Designing a nanobody against a Lentisphaerota glucosaminidase

A histidine in a loop marks this site on the target, a glucosaminidase from Lentisphaerota. The starting nanobody meets it with its framework, resting a tryptophan against it and hydrogen-bonding to its backbone through a tyrosine.

Target sequence: MNFKLRYWKRIFISGIFALYLSSCNSPENQMPPASESYRTVRNEPIMGHGEANVYQLEKFFLKYNPKINRTYLRNVTNAYLKQCSYERVNSDVAFIQMCHETNFLRFGNQVKLYQNNFAGIGATDNGARGASFKTIDEGVRAQVQHLKAYASTAKLNGRCVDPRFNEVKRGSAVYVSELGNGRWATDPDYAKKLLAKINELYRLNSIN

Starting nanobody: EVQLVESGGGLVQAGGSLRLSCVASGITISTYRMAWYRQPPGNERDWVATIGRSGTSYADSVKGRFTVSRDNAKNTLYLQMNSLEPEDTATYYCWDSRDNIWGQGTLVTVSS

A model of the two together, with the target as the first chain:
């Protein structure tokens, strides 16, 4: 329950652990200041400007799927930055959601790679395969528009390609913490899983 | 309780300058990512500028004209706006990354 306080104070040697040990007695590397290494966000707005650039997003991604085709990853990541900027959606949220939904672009469940369906739109627990989009850009656009449907009552800036846009109660989830339990996903831990990945993105890149 | 209070808005002619201020309480702004957003009449809130540990960043539409800065002693965020254009007309908001909150906003009107 309050493991965060104890966890913070006792983690000298974390994922950066090998780097500190390999530095061999450097005074600056001996103990990272826990309160200054990164921030932990309890929540994140779905609308707004994402902080991570293309290189920071890819650095995070490659930690978890280093064998991905790099041209494909770059194309996907650029599509997120472009579509998120266009609709004013937080690209940190949208990109991290994709990582969660596709198991870092491995897919492998009901939604297949060729569908360009990065968020499982229209896939159900009852076996429905979900939507298909002709291009990466259209698939990313659909996810971004679906997020905006939840997070805002504003009009879309682009032509709607989200086949489920009108099924969303507009503005019903403004923050990541409001997703799950029937909003976007049935998983009651959905928001916690997304926020954990967002915090890891920020930790890995020293974003605070 | 965290509060962000914007001021410095007003009417200015195109080509003019304004400096906006955001006085913060309940947060030490020097240690967190802070940002300016703006909402043009009838439109969505747009990102303008961010200041954080790794420096500053700007929307393309304001690069070279606007400068974000902060005064740690006064716990105040600034936006210096130069070479103002009518398209800069908006309500300007301060935002803090720790709490994801907004100030009340300050209106900037740029006349041609």
């Amino acid at each position: 329950m309050n493991f965060k306080l104890r966890y913070w104070k006792r983690i000298f040697i974390s994922g950066i652990f090998a780097l500190y040990l390999s530095s061999c007695n450097s005074p600056e590397n001996q103990m990272p200041p826990a309160s200054e290494s990164y921030r932990t966000v309890r929540n994140e707005p779905i609308m707004g400007h994402g902080e991570a650039n293309v290189y920071q997003l890819e650095k995070f991604f490659l930690k978890y799927n280093p064998k991905i085709n790099r041209t494909y990853l770059r194309n996907v990541t650029n599509a997120y930055l472009k579509q998120c900027s266009y609709e004013r959606v937080n690209s940190d949220v949208a990109f991290i959601q994709m990582c969660h939904e596709t198991n870092f672009l491995r897919f492998g469940n009901q939604v297949k790679l060729y569908q360009n369906n990065f968020a499982g739109i229209g896939a159900t627990d009852n076996g429905a395969r979900g939507a298909s989009f002709k291009t990466i850009d259209e698939g990313v656009r659909a996810q971004v528009q679906h997020l905006k449907a939840y997070a805002s009552t504003a009009k879309l800036n682009g032509r709607c390609v989200d086949p489920r846009f009108n099924e969303v109660k507009r503005g019903s989830a403004v923050y990541v913490s409001e997703l799950g339990n029937g909003r976007w996903a049935t998983d009651p831990d959905y928001a916690k899983k997304l926020l954990a990945k967002i915090n890891e993105l920020y930790r890995l890149n020293s974003i605070n | 309780e965290v509060q962000l209070v914007e001021s410095g808005g007003g009417l200015v002619q195109a080509g003019g300058s304004l400096r906006l201020s955001c006085v913060a309480s309940g947060i030490t702004i020097s240690t967190y990512r802070m940002a300016w957003y703006r909402q043009p009449p009838g439109n969505e809130r747009d990102w303008v500028a961010t200041i954080g540990r790794s420096g500053t960043s700007y929307a393309d539409s304001v690069k070279g004209r606007f400068t974000v800065s902060r005064d740690n002693a006064k716990n105040t965020l600034y936006l210096q706006m130069n070479s103002l254009e009518p398209e800069d007309t908006a309500t300007y908001y301060c935002w803090d990354s720790r709490d994801n909150i907004w100030g009340q906003g300050t209106l900037v009107t740029v006349s041609s």

Residues are numbered sequentially along each chain, without an antibody numbering scheme, which makes the histidine target H49. All structures and binding effects here are model predictions, and experiments might show something different.

1. Q: Is the Y32->M/S97->Q mutant predicted to be a stronger binder, a weaker binder, or no different? A: A much weaker binder, so the starting design remains the baseline. Binder Y32, in CDR1, has no steady target contact, while S97, in CDR3, only grazes target R39 and N208. The mutant cannot be placed reliably on the target. Such sparse contacts do not explain the loss, and either swap could be responsible.

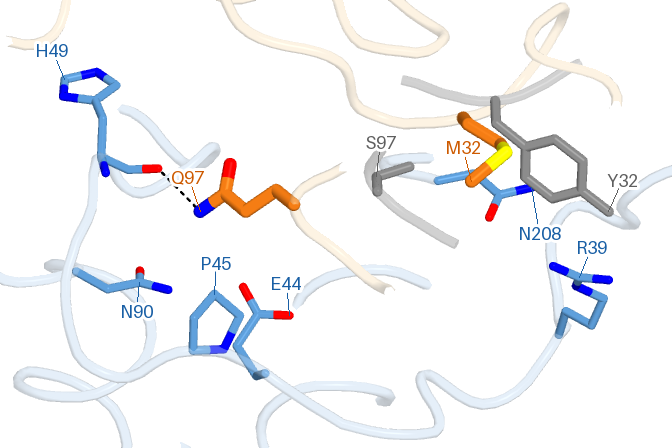
Y32->M/S97->Q near target R39, E44 and N208, with old side chains gray, new ones orange and target residues blue. Throughout, dashed lines are the polar contacts of just the one model drawn; the description keeps to bonds found in a majority of the models.

2. Q: Does D99->E raise, lower, or preserve predicted binding? A: It raises it, and E99 joins the baseline. Binder D99, in CDR3, has no steady partner, whereas E99 forms a salt bridge with target R42. Glutamate carries the same charge one methylene farther out, which probably supplies the reach. Elsewhere, binder Y32 and W102 gain hydrogen bonds to target R39 and Y175 respectively, and binder Y37 settles against target G48, while binder N100 leaves target P45.

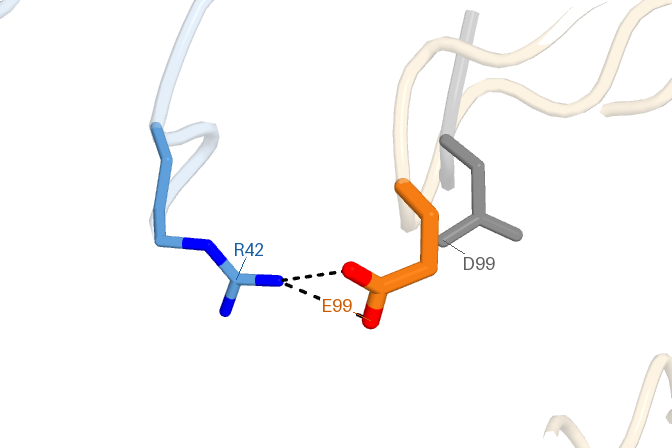
D99->E with target R42.

3. Q: How would you characterise the predicted binding outcome of Y32->Q/S97->E? A: Greatly impaired binding, and the baseline stands. Binder Y32 now lies against target R39 and hydrogen-bonds to it, while S97 brushes target N208. The mutant has no convincing binding position. Losing the ring could be costly, as could fitting a longer, charged side chain at 97, but the pair cannot separate these effects.

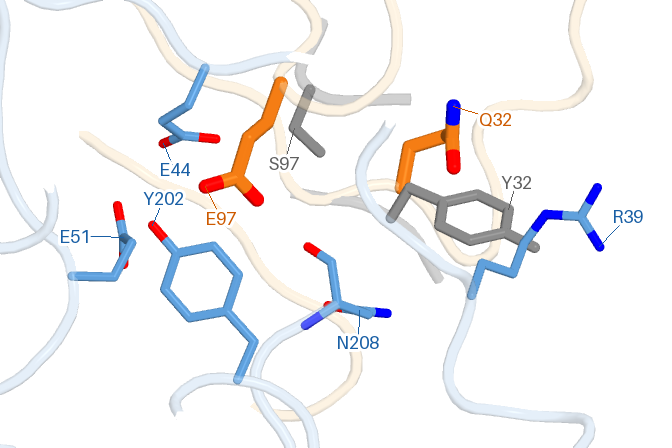
Y32->Q/S97->E, overlaid on the earlier pose, with target R39, E44 and N208.

4. Q: Which bin fits the prediction for R98->Q: stronger binder, weaker binder, or no change? A: Stronger binder, and Q98 is carried forward. Binder R98, in CDR3, holds its positive charge close to that of target R39. Neutral glutamine hydrogen-bonds to R39 instead, so the gain plausibly comes from turning repulsion into attraction. The nanobody shifts, and its W102 loses the hydrogen bond to target Y175.

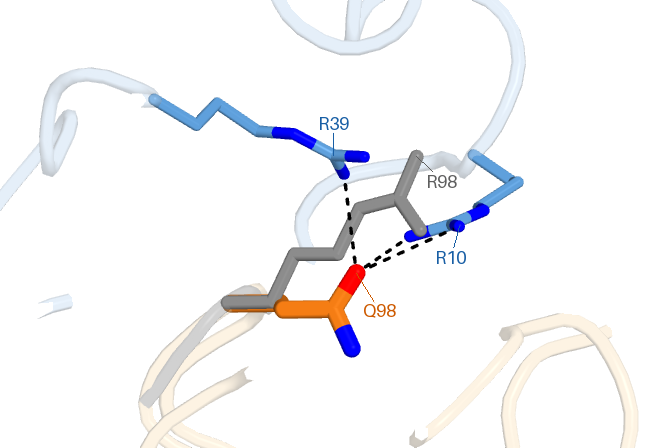
R98->Q, with the old binder overlaid on the new pose, beside target R10 and R39.

5. Q: Is T50->V/S97->D expected to raise, lower, or preserve binding? A: It lowers it sharply, and neither swap is kept. Binder T50, in CDR2, touches and hydrogen-bonds to target E51, and S97 sits at the edge of target N208. No dependable complex emerges for the mutant. Valine has threonine's shape without its hydroxyl, and aspartate adds a charge at 97, so either swap might do the damage.

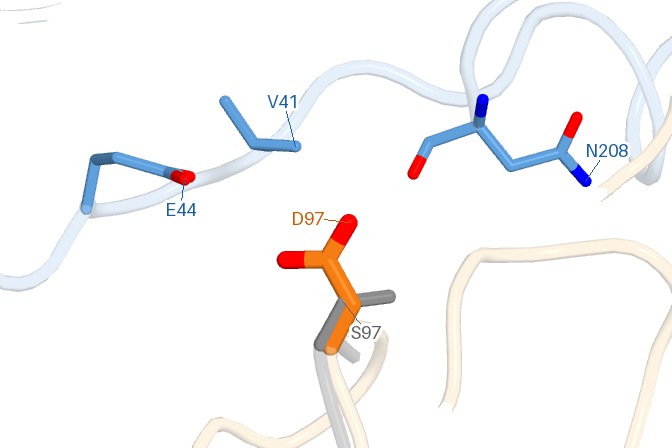
S97->D, overlaid on the earlier pose, with target V41, E44 and N208.

6. Q: What is the modelled binding outcome of G26->D/N100->L? A: Severely impaired binding, leaving the baseline as it is. Binder G26, in CDR1, makes no lasting contact. N100, in CDR3, hydrogen-bonds to the backbone of target N43 and rests on target Y175. The mutant's placement is uncertain. Leucine's side chain cannot make that hydrogen bond, but replacing a flexible glycine could also disturb CDR1.

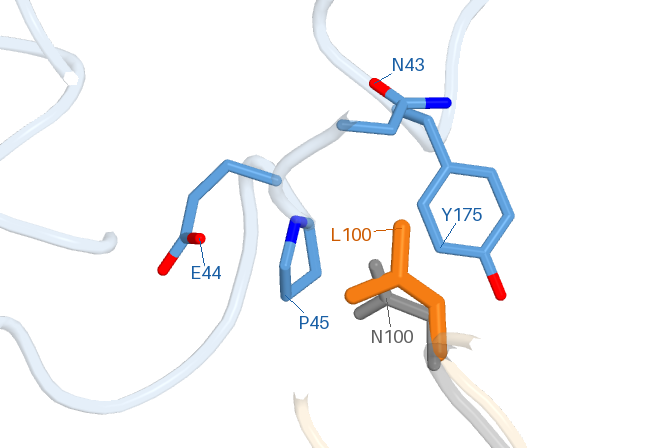
N100->L with target N43, P45 and Y175.

7. Q: Does R33->Y sort as a stronger predicted binder, a weaker one, or no change? A: A far weaker one, so R33 stays. In the baseline this CDR1 arginine forms salt bridges with target E44 and E51 and leans on E51 and Y202. With tyrosine, no well-defined pose is found. A neutral ring cannot pair with the glutamates as arginine does, which is a likely reason.

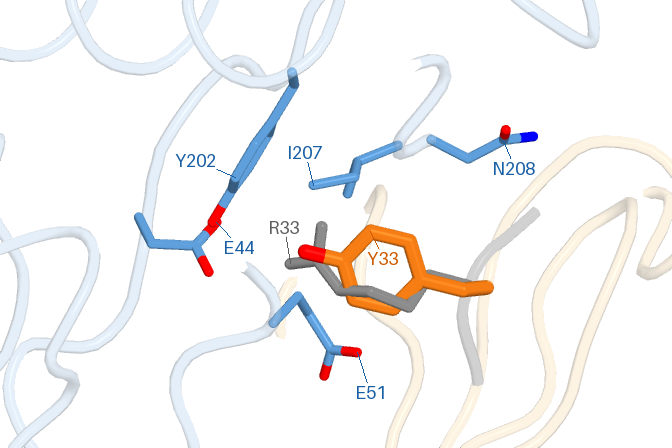
R33->Y, overlaid on the earlier pose, with target E44, E51 and Y202.

8. Q: Will S97->T raise, lower, or preserve computed binding? A: It lowers it greatly, and S97 is retained. The serine makes only glancing contact with target N208, yet an added methyl group leaves the nanobody without a reliable pose. The contacts do not account for this. Tight space or a sensitive CDR3 shape would fit this result and the earlier mutants carrying glutamine, glutamate or aspartate here.

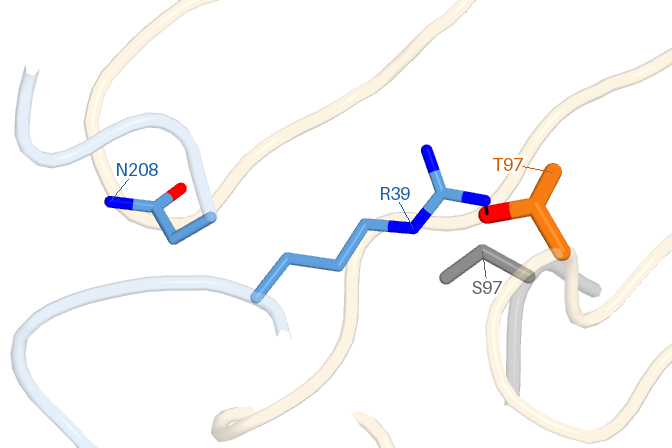
S97->T with target R39 and N208.

9. Q: How is predicted binding best described after Y32->R? A: Heavily impaired, and the baseline holds. Binder Y32 lies against target E36 and R39 and hydrogen-bonds to R39, while the mutant cannot be positioned with confidence. Arginine would bring a positive charge near R39, perhaps recreating the kind of repulsion removed at binder position 98.

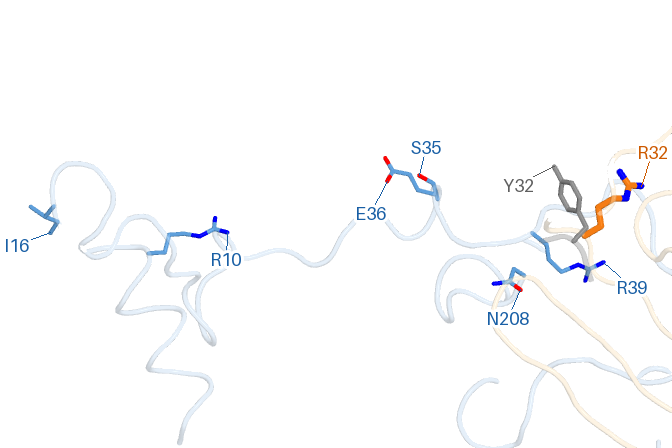
Y32->R with target E36, R39 and N208.

10. Q: Where does Y32->D/R53->Y fall in the prediction: stronger binder, weaker binder, or no change? A: Stronger binder, and both swaps enter the baseline. Binder D32 replaces tyrosine's packing and hydrogen bond with a salt bridge to target R39. In CDR2, Y53 rests on target S37 and S206, as R53 does before the swap. The pose adjusts, and binder Q98 gains packing against R39. The new charge pair is an attractive explanation, although the swaps are not tested separately.

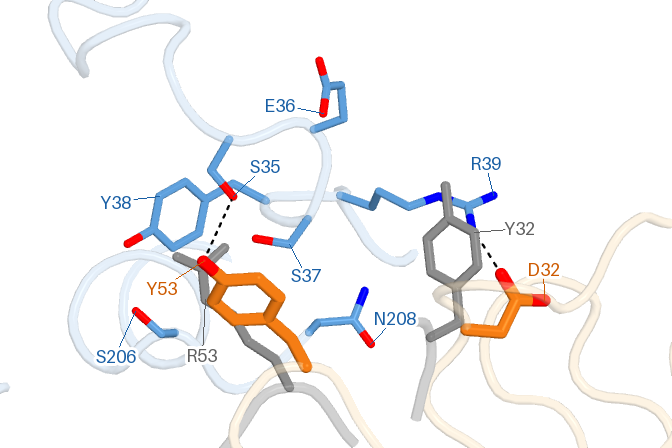
Y32->D/R53->Y with target S37, R39 and S206.

11. Q: Does Y53->R/E99->D raise, lower, or preserve modelled binding? A: It lowers it steeply, so Y53 and E99 remain. Binder R53 trades tyrosine's contacts with target S37 and S206 for a hydrogen bond to the target E36 backbone and packing against N208. Binder D99 loses the salt bridge to target R42. Mutant 2 suggests that the shorter acid contributes to the loss, while the share due to position 53 is unknown.

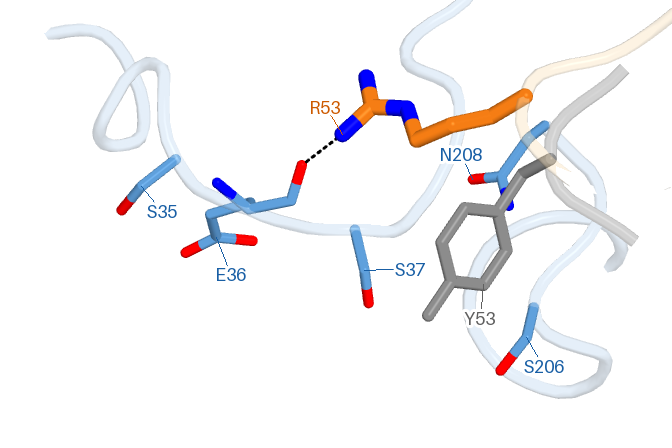
Y53->R with target E36, S37, S206 and N208.

12. Q: What binding outcome is expected from D32->F/Y53->D? A: Impaired binding, and the baseline is unchanged. Binder F32 lies against target R39 but cannot form a salt bridge. D53 gives up target S37 and S206 and only skims N208. As the nanobody shifts, its T31 backbone gains a hydrogen bond to N208, and its Q98 loses packing against R39. Both swaps remove contacts, so both may contribute.

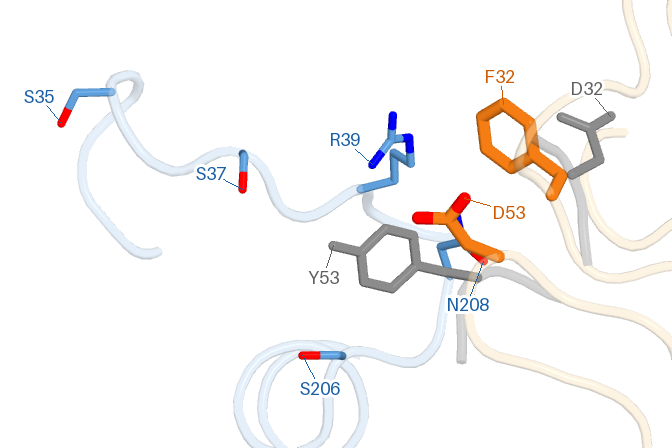
D32->F/Y53->D with target S37, R39, S206 and N208.

13. Q: Is R33->K/Y53->S computed to be a stronger binder, a weaker binder, or the same? A: A much weaker binder, and both swaps are dropped. Binder R33 now forms a salt bridge with target E44, touches E51 and hydrogen-bonds to N208, while binder Y53 covers target S37 and S206. The mutant yields no trustworthy arrangement. Lysine keeps the charge but lacks arginine's broad hydrogen-bonding head, and serine lacks tyrosine's packing surface. Either difference could matter.

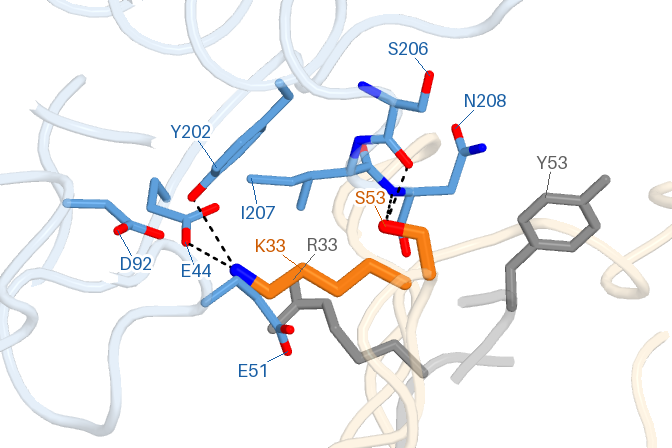
R33->K/Y53->S with target E44, E51, S206 and N208.

14. Q: Is predicted binding raised, lowered, or preserved by R33->F? A: It is lowered drastically, and the baseline keeps R33. Phenylalanine can supply neither the salt bridge to target E44 nor the hydrogen bond to target N208, and the mutant's pose is unresolved. Together with mutant 7, this suggests that aromatic bulk cannot stand in for arginine's polar contacts.

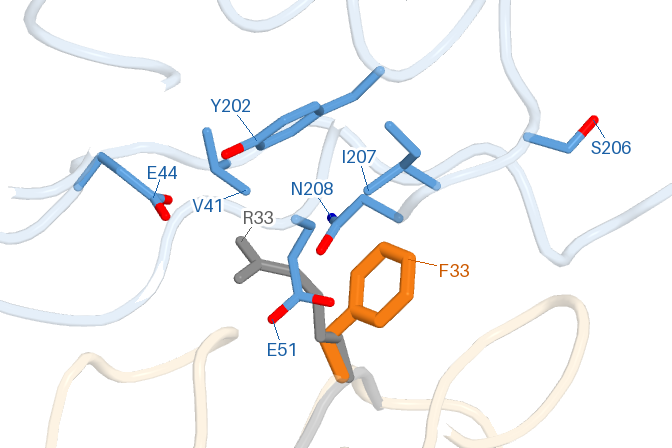
R33->F, overlaid on the earlier pose, with target E44, E51 and N208.

15. Q: How would you describe the computed binding outcome of D32->N? A: Impaired binding, so D32 stays. The salt bridge to target R39 disappears, N32 finds no steady partner, and binder Q98 no longer packs against R39. Asparagine is nearly the size of aspartate but neutral, which points to the negative charge as the useful feature.

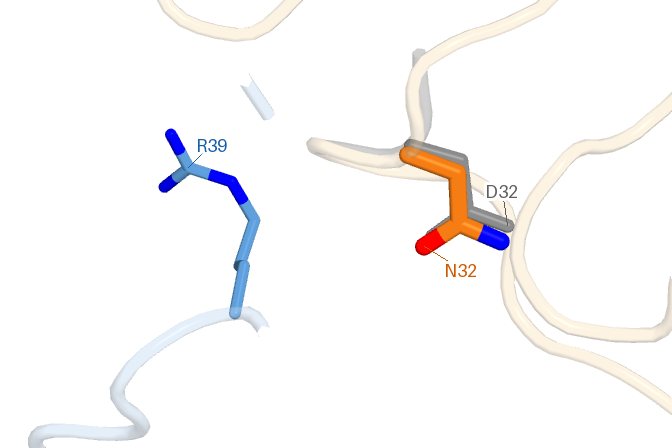
D32->N with target R39.

The best design overall is mutant 10, which carries Y32->D/R53->Y/R98->Q/D99->E. It is predicted to bind far better than the start, and its interface is modelled with confidence.

Final nanobody: EVQLVESGGGLVQAGGSLRLSCVASGITISTDRMAWYRQPPGNERDWVATIGYSGTSYADSVKGRFTVSRDNAKNTLYLQMNSLEPEDTATYYCWDSQENIWGQGTLVTVSS

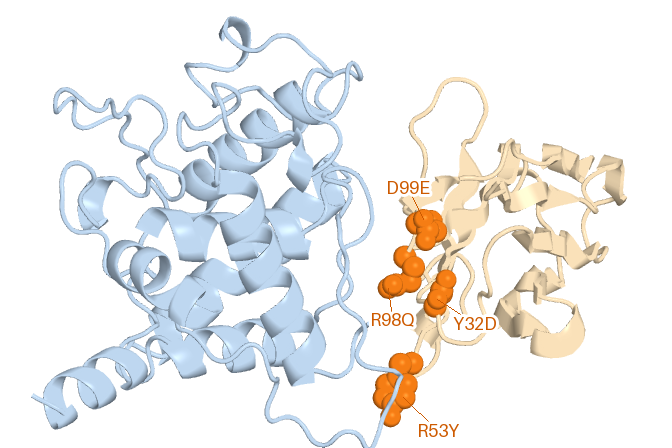
The whole final complex, with the target pale blue, the binder pale orange and the side chains that differ from the start as orange spheres.

The predictions favor a binder that complements the target's loop arginines. Target R39 is best served by an acid at binder position 32 and a neutral hydrogen-bonding glutamine at 98, with binder T31 adding a hydrogen bond. Target R42 calls for the reach of glutamate at 99. The predictions also favor keeping arginine at 33, facing target E44 and E51, and a small serine at 97.

Binder T50, Y53 and N100 offer a hydroxyl to target E51, a ring to target S37 and S206, and an amide to the target N43 backbone, though each is changed only alongside another swap. The framework contacts are never varied: binder Y37 and W47 hold target H49, and binder E44 and D46 pair with target R88. The predictions argue against positive charge at binder positions 32 and 98, neutralising D32, shortening E99, an aromatic ring at 33, and enlarging S97, however little that serine appears to touch.